Student: An arginine on one of the target's helices meets the nanobody's CDR3 loop, beside a patch of helix, strand and loop residues. The target is a STAS/SEC14 domain-containing protein from Cytophagales.

Target sequence: MTVLKRTSGINFVKIEHCKNTNTVITKWQGYCPHDNIMEGMQAGLTVLKSSKAKRWIMDTEMMEGSLSDSLSWLIKIWLPAARYAGLETMAFVTSRNIFTELSTKEYAIKSNKTGNEHFLSLEDAKRWIVKQ

Starting nanobody: QVQLQESGGGLVQAGGSLRLSCAASEHISGIKTVGWFRQAPGKEREFVAAIRSVGGSTYYADSVKGRFTISRDNAKRTQYLQMSSLKPEDTAVYYCAASDFNFFWFYEEVYNYWGQGTQVTVSS

The two are predicted to dock like this:
């Protein structure tokens, strides 16, 4: 397990390899500016390479804000590196902010706009990702 | 190399319907998502629709939701985009695409295989 911290000392992401599903799991919390996203995603790639995992879960349940400021970097820089390292499948656990403001139907509509599979719980994401 | 080929484009009046087809020149193993993109004159290429190989879930851009339907025919290794209630703003070159990823499917960078495009023109 790897934990990254802000300068305040508060954890912004926890990174682990779930051996049972052979999945890298990044658990984000609080507001994560672009620099935090880059740092966390690069640390996750190190774990992906060492574990030889092909699956990644972005657990954003406790994350505030969105990945909007980081999408260009994720698509153009991080994704090619992740593909080279063997990543094949990704899933998201829904941010609490979105869940508390939206019904399950509204959540499904909104998650379609990100181009990723979203789940209400980490366990649902784990169950889904091993079937891919 | 593997090539994707679109067909079925053409001129149609507003309110009309058209079905685009996309066939692969040979089997592509490991494909997890197939999709359609379009590019209107003077605009960037944009996502239209996608369908996943596992489970068959479908996804649509807001501008086409309810009017377009993406589907696959496994026996023919062909995918389709059924377009209904066409509008002049649907005028574009339509591209089919395929990806070995099942994430970020709204973004063209994820797609490994592309067709050369077919023109759809919707007259008023």
């Amino acid at each position: 397990m790897t934990v990254l911290k802000r300068t305040s000392g508060i954890n912004f992401v926890k990174i682990e390899h779930c051996k049972n599903t052979n999945t890298v799991i990044t658990k984000w919390q609080g507001y994560c500016p672009h620099d935090n996203i880059m740092e966390g995603m690069q640390a996750g790639l190190t774990v992906l390479k060492s574990s030889k995992a092909k699956r990644w879960i972005m657990d954003t349940e406790m994350m505030e804000g969105s990945l909007s400021d980081s999408l260009s970097w994720l698509i153009k820089i991080w994704l090619p590196a992740a593909r080279y390292a063997g990543l094949e499948t990704m899933a998201f656990v829904t941010s609490r902010n979105i869940f508390t403001e939206l019904s399950t139907k509204e959540y499904a509509i909104k998650s379609n706009k990100t181009g990723n599979e979203h789940f209400l719980s980490l366990e649902d994401a784990k169950r889904w990702i091993v079937k891919q | 190399q593997v090539q994707l080929q679109e067909s079925g484009g053409g001129l149609v009046q507003a309110g009309g319907s058209l079905r685009l087809s996309c066939a692969a020149s040979e089997h592509i193993s490991g494909i997890k998502t197939v999709g359609w993109f379009r590019q209107a004159p003077g605009k960037e290429r944009e996502f239209v629709a996608a369908i996943r190989s596992v489970g068959g879930s479908t996804y649509y851009a807001d501008s086409v939701k309810g009017r377009f339907t993406i589907s696959r025919d496994n026996a023919k290794r062909t995918q389709y985009l059924q377009m209904s209630s066409l509008k002049p703003e649907d005028t574009a070159v339509y591209y089919c695409a395929a990806s070995d990823f099942n994430f970020f499917w709204f973004y063209e960078e994820v797609y490994n295989y592309w067709g050369q495009g077919t023109q759809v023109t919707v007259s008023s």

How should I read the trials?

Tutor: Every structure and outcome here is computed, and none is measured. Numbering runs sequentially along each chain, not by an antibody scheme, and that arginine is target R83. Each trial makes one replacement in the working design, the best binder so far.

Student: Binder F106, in CDR3, lies against target N112, K113, T114 and G115. What does F106W do?

Tutor: Predicted affinity decreases, so phenylalanine stays. The variant has no reliable modelled placement, leaving no new contacts to interpret. The larger indole may be too bulky for this stretch of the target.

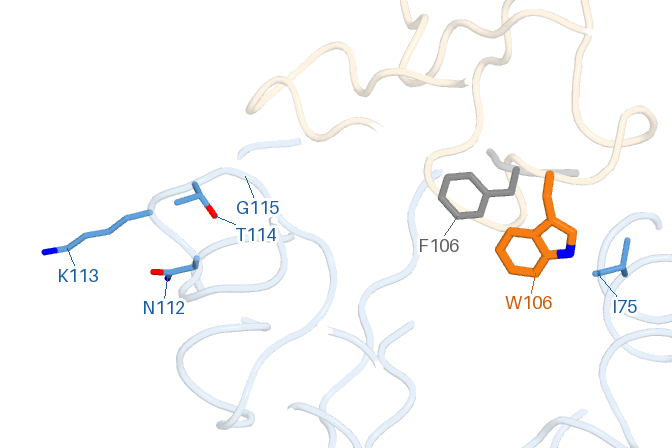
F106W near target I75 and N112 to G115, with the old side chain gray, the new one orange and target residues blue. Dashes in these pictures mark polar contacts in a single prediction; the text follows the consensus of the predictions, so the two can differ.

Student: Binder F104 touches target I75 and N116, and its backbone hydrogen-bonds to G115 and N116. What about F104P?

Tutor: It decreases predicted affinity and is set aside. Proline keeps only the I75 contact, and the binder shifts, with its F103 leaving target M90 and reaching E117 and H118. Proline lacks both an aromatic ring and a backbone NH, and either loss could contribute.

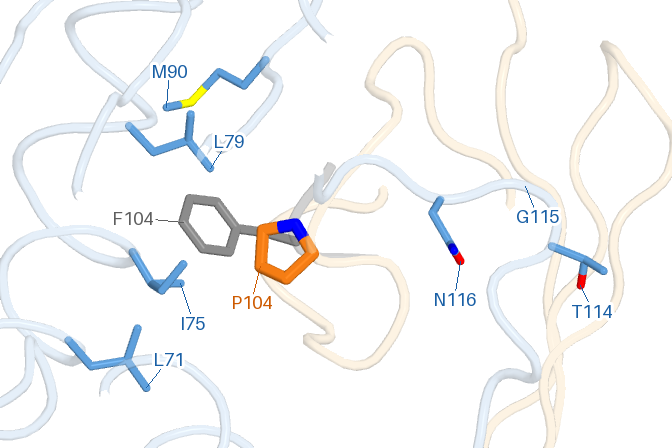
F104P with target residues including I75, L79, G115 and N116.

Student: Also in CDR3, F101 rests on target L79 and R83. How does F101V fare?

Tutor: Predicted affinity increases, and V101 enters the working design. Valine touches target R83 and E88. Binder K32 now packs against E88 too, and the backbone of binder E109 hydrogen-bonds to R83. A smaller side chain may let its neighbours settle around these charged residues.

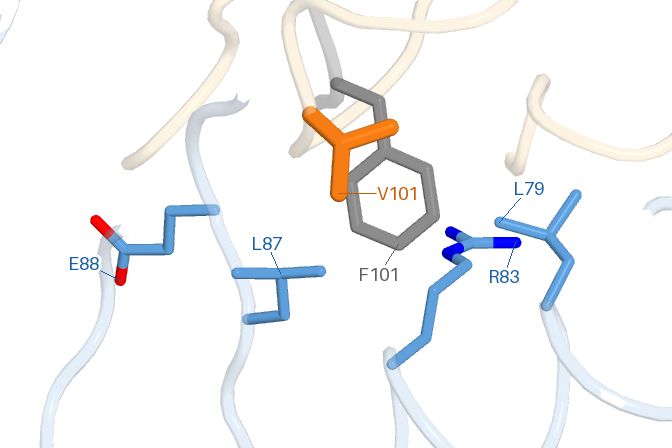
F101V beside target L79, R83, L87 and E88.

Student: In CDR2, Y59 hydrogen-bonds to target E117. What follows from Y59L?

Tutor: A decrease in predicted affinity, so tyrosine remains. Leucine touches target N112, and binder D62 gains a salt bridge to target K113. However, the hydrogen bond goes, and binder F104 and W105 lose some packing. Perhaps a flat ring supports this edge of the interface better than a branched chain.

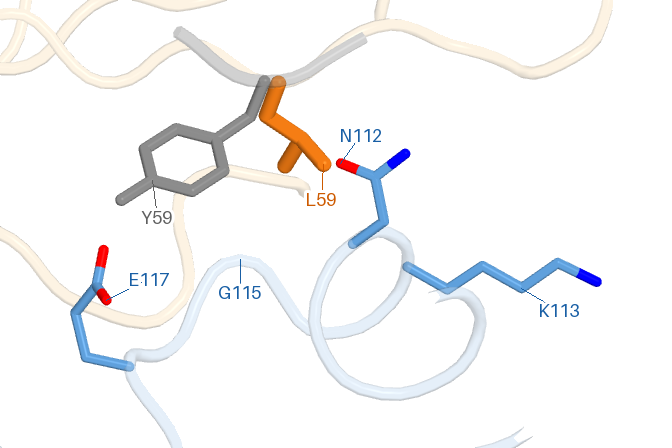
Y59L near target N112, K113, G115 and E117.

Student: Binder Y107, in CDR3, contacts target I75 and T114. What happens when Y107F removes its hydroxyl?

Tutor: Predicted affinity is about the same, and the working design keeps tyrosine. Phenylalanine touches the same residues, which suggests that the ring supplies the packing.

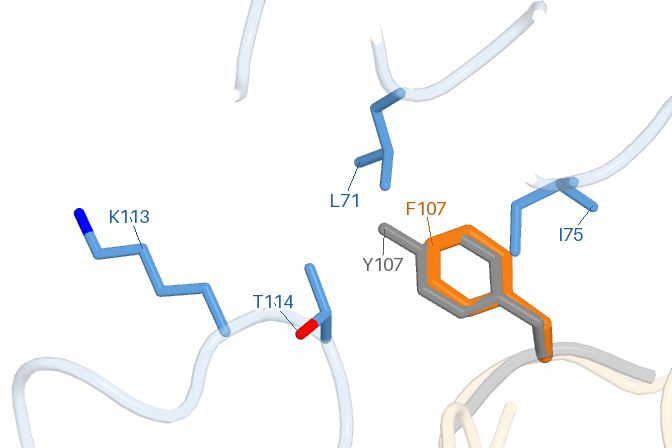
Y107F with target L71, I75, K113 and T114.

Student: R52 in CDR2 forms a salt bridge with target E117, leans on W128 and hydrogen-bonds to Q132. What does R52E do?

Tutor: Predicted affinity decreases sharply, and arginine is retained. Glutamate loses those interactions and puts a negative charge near E117, while binder W105 and F106 shed contacts. Turning attraction into repulsion is the likely cause, and small gains elsewhere do not compensate.

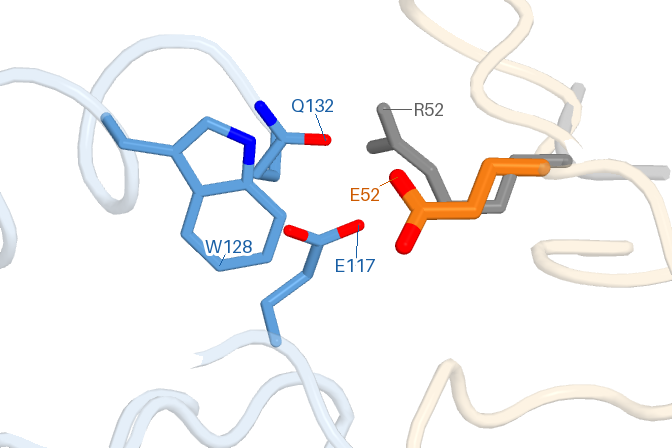
R52E beside target E117, W128 and Q132.

Student: F103 in CDR3 sits among target L79, L87, E88, T89 and M90. And with F103R?

Tutor: There is a large decrease in predicted affinity, so F103 stays. The variant cannot be placed on the target with any certainty. Judging from the old contacts, a charged group is probably costly to bury among leucine and methionine side chains.

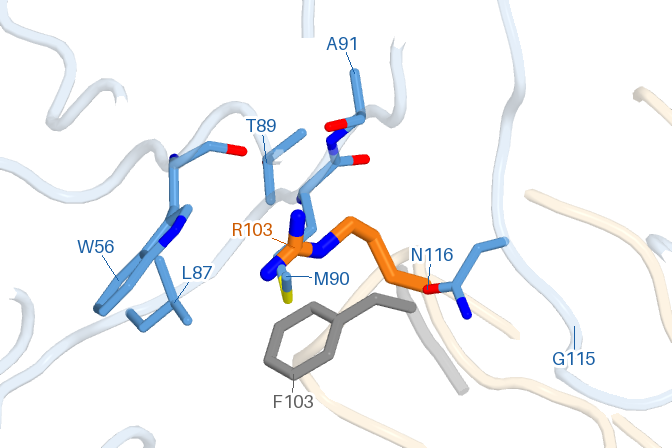
F103R laid onto the working design's pose, near target residues including L87, T89 and M90.

Student: Binder F106 still lies along target N112 to G115. How does F106Y compare?

Tutor: It leaves predicted affinity essentially level and is not adopted. Tyrosine only grazes N112, K113 and G115, and binder F104 loses its contact with target T114. Taken with the tryptophan result, this suggests the position accepts a single ring more readily than a fused pair.

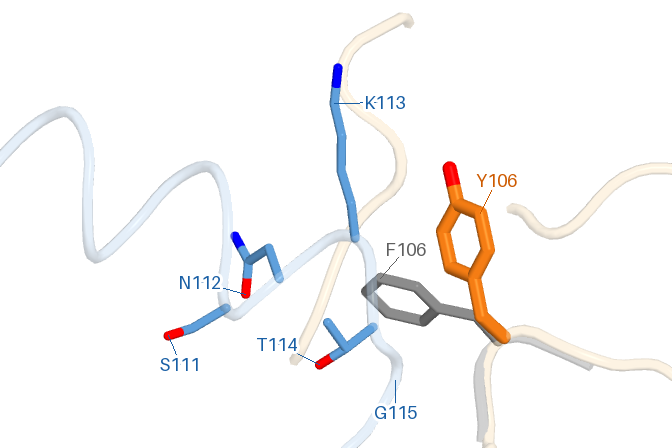
F106Y alongside target S111 to G115.

Student: W105 in CDR3 pairs its backbone with target G115 and packs against G115, N116 and E117. What comes of W105I?

Tutor: Predicted affinity increases, so I105 joins V101 in the working design. Isoleucine packs only against G115, but its backbone now hydrogen-bonds to those of both T114 and G115. Beta-branched residues favor extended backbones, which may help this segment align with the target's loop.

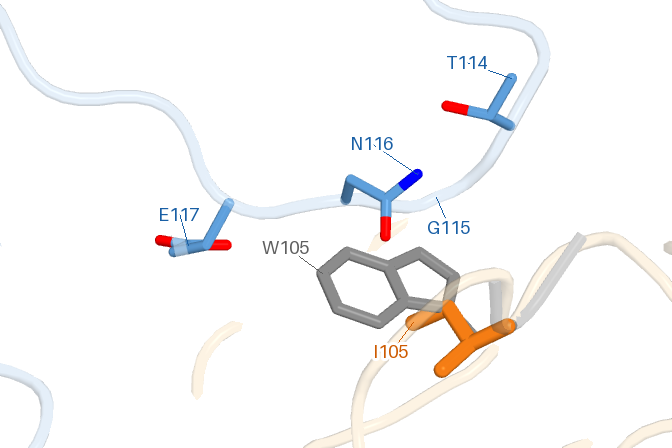
W105I with target T114, G115, N116 and E117.

Student: The binder has its own N112, in CDR3, which hydrogen-bonds to target R83. What about N112Q?

Tutor: Predicted affinity hardly moves, and asparagine stays. The longer glutamine rests against R83 without the hydrogen bond, so one modest interaction may be standing in for another.

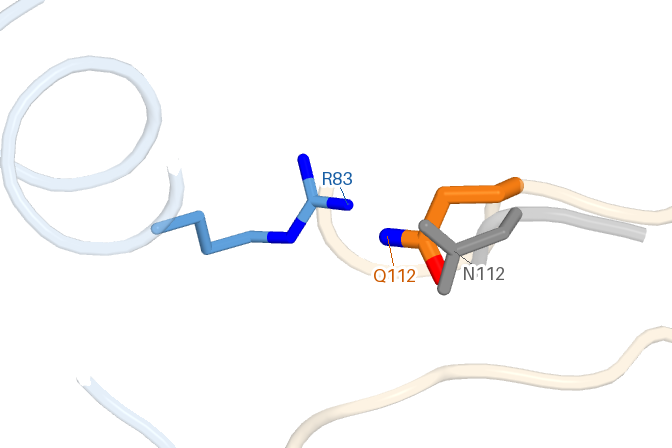
Binder N112Q next to target R83.

Student: V110 in CDR3 touches target L79, and its backbone hydrogen-bonds to R83. Where does V110A lead?

Tutor: To an increase in predicted affinity, and A110 is carried forward. Alanine only brushes L79 and R83, but binder F103 and F104 both reach target W78, and binder Y59 meets target N112. Binder I105 gives up its backbone bond to T114. Trimming the side chain plausibly lets the phenylalanines seat more closely against the helix.

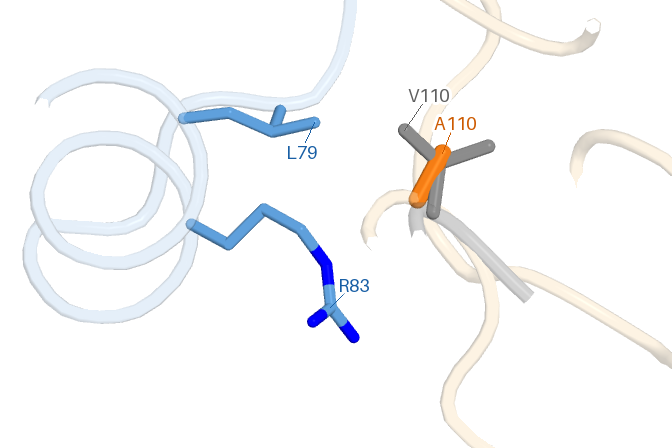
V110A beside target L79 and R83.

Student: Binder F104 now contacts target I75, W78, L79, T114 and N116, with backbone hydrogen bonds to G115 and N116. What does F104Q do?

Tutor: Predicted affinity decreases steeply, so phenylalanine is kept. Glutamine preserves those backbone bonds but packs only against I75. Binder F103 loses target W78, and binder N102 and I105 lose hydrogen bonds to target M90 and G115, respectively. Together with proline, this suggests the position needs a large nonpolar side chain, and that backbone bonding alone is not enough.

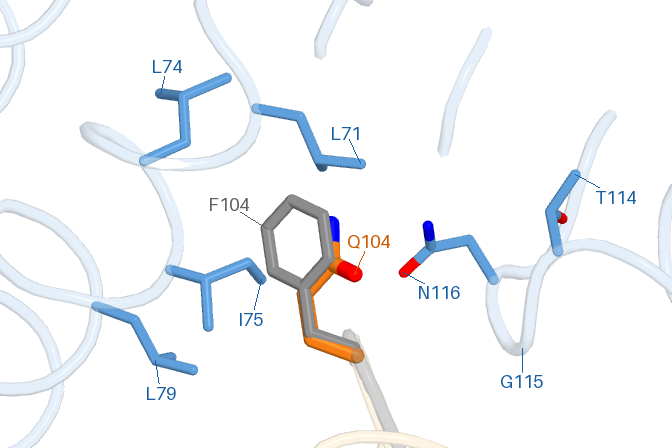
F104Q among target residues including I75, L79, T114, G115 and N116.

Student: Binder Y59 currently touches target N112 and hydrogen-bonds to E117. How about Y59F?

Tutor: There is no clear change in predicted affinity, and tyrosine stays. Phenylalanine makes only glancing contact with N112 and E117. Both it and leucine give up the hydrogen bond, yet only leucine fares worse, so the ring seems to matter more than the hydroxyl, although the working design differs between those trials.

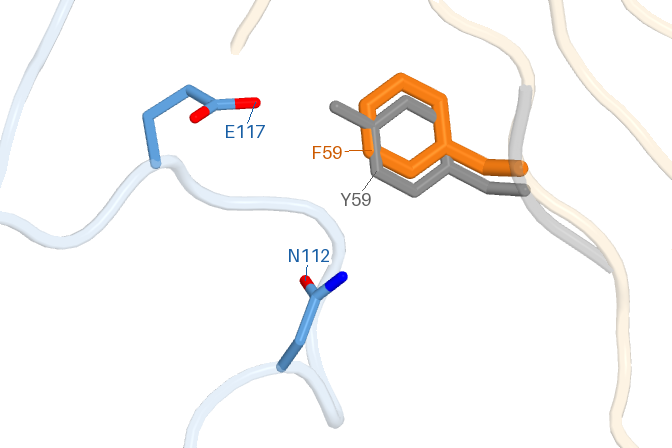
Y59F near target N112 and E117.

Student: Binder Y107 still rests on target I75 and T114. What does Y107F do with I105 and A110 present?

Tutor: Predicted affinity again holds steady, and the working design is unchanged. The ring keeps both contacts, though binder Y59 slips away from target N112. The hydroxyl appears dispensable in either setting.

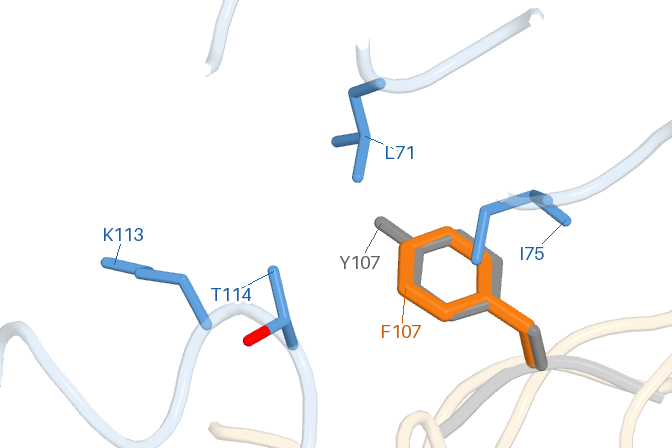
Y107F beside target L71, I75, K113 and T114.

Student: N102 in CDR3 pairs its backbone with target E88, touches T89 and hydrogen-bonds to the backbone of M90. What happens with N102R?

Tutor: Predicted affinity decreases, so asparagine remains. Arginine keeps the E88 and T89 interactions and reaches target Q132, but loses the bond to M90. The backbones of binder I105 and F106 now bond to target T114, and I105 lets go of G115. The short amide probably helps hold CDR3 in register with the target's strand.

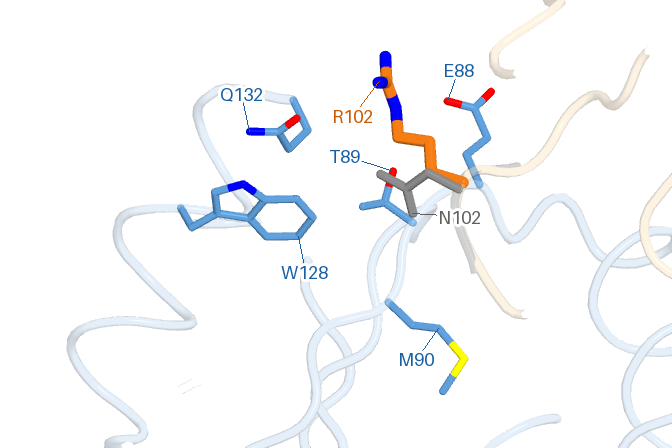
N102R with target E88, T89, M90, W128 and Q132.

Student: Which design comes out best overall?

Tutor: The one carrying F101V, W105I and V110A. Its predicted affinity is far higher than the starting nanobody's, and its interface is modelled with confidence.

Its sequence is: QVQLQESGGGLVQAGGSLRLSCAASEHISGIKTVGWFRQAPGKEREFVAAIRSVGGSTYYADSVKGRFTISRDNAKRTQYLQMSSLKPEDTAVYYCAASDVNFFIFYEEAYNYWGQGTQVTVSS

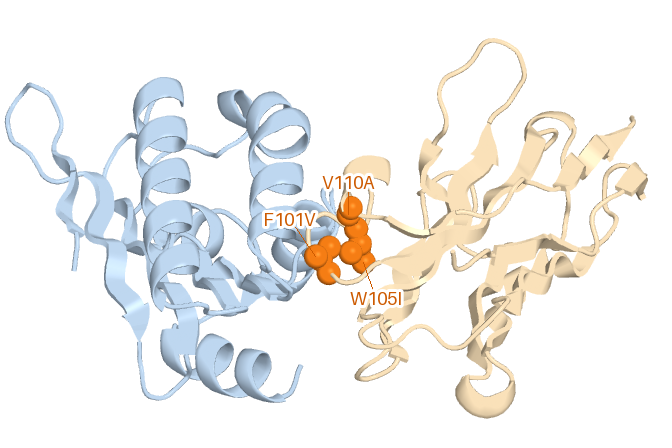
The whole final complex, with the target pale blue, the binder pale orange and the side chains changed by F101V, W105I and V110A as orange spheres.

Student: So what does this target want from a binder?

Tutor: The predictions favor a nonpolar core, with binder F103 against target W78, L79, L87 and M90, and binder F104 against I75, W78 and L79. Hydrogen bonds to the target's backbone flank it, from binder N102 to E88 and M90, and from binder F104 and I105 to G115. Around these, they favor a positive residue at binder 52, facing target E117. Binder K32, D100 and E109 also form modelled salt bridges with target E88, R83 and K76, respectively, though no trial tests them.

Elsewhere on the binder, the predictions favor compact nonpolar side chains at 101, 105 and 110, and a single aromatic ring at 59, 106 and 107, with or without a hydroxyl. They argue against charge at 103, glutamine or proline at 104, an acid at 52, leucine at 59, and the extra bulk of arginine at 102 or tryptophan at 106.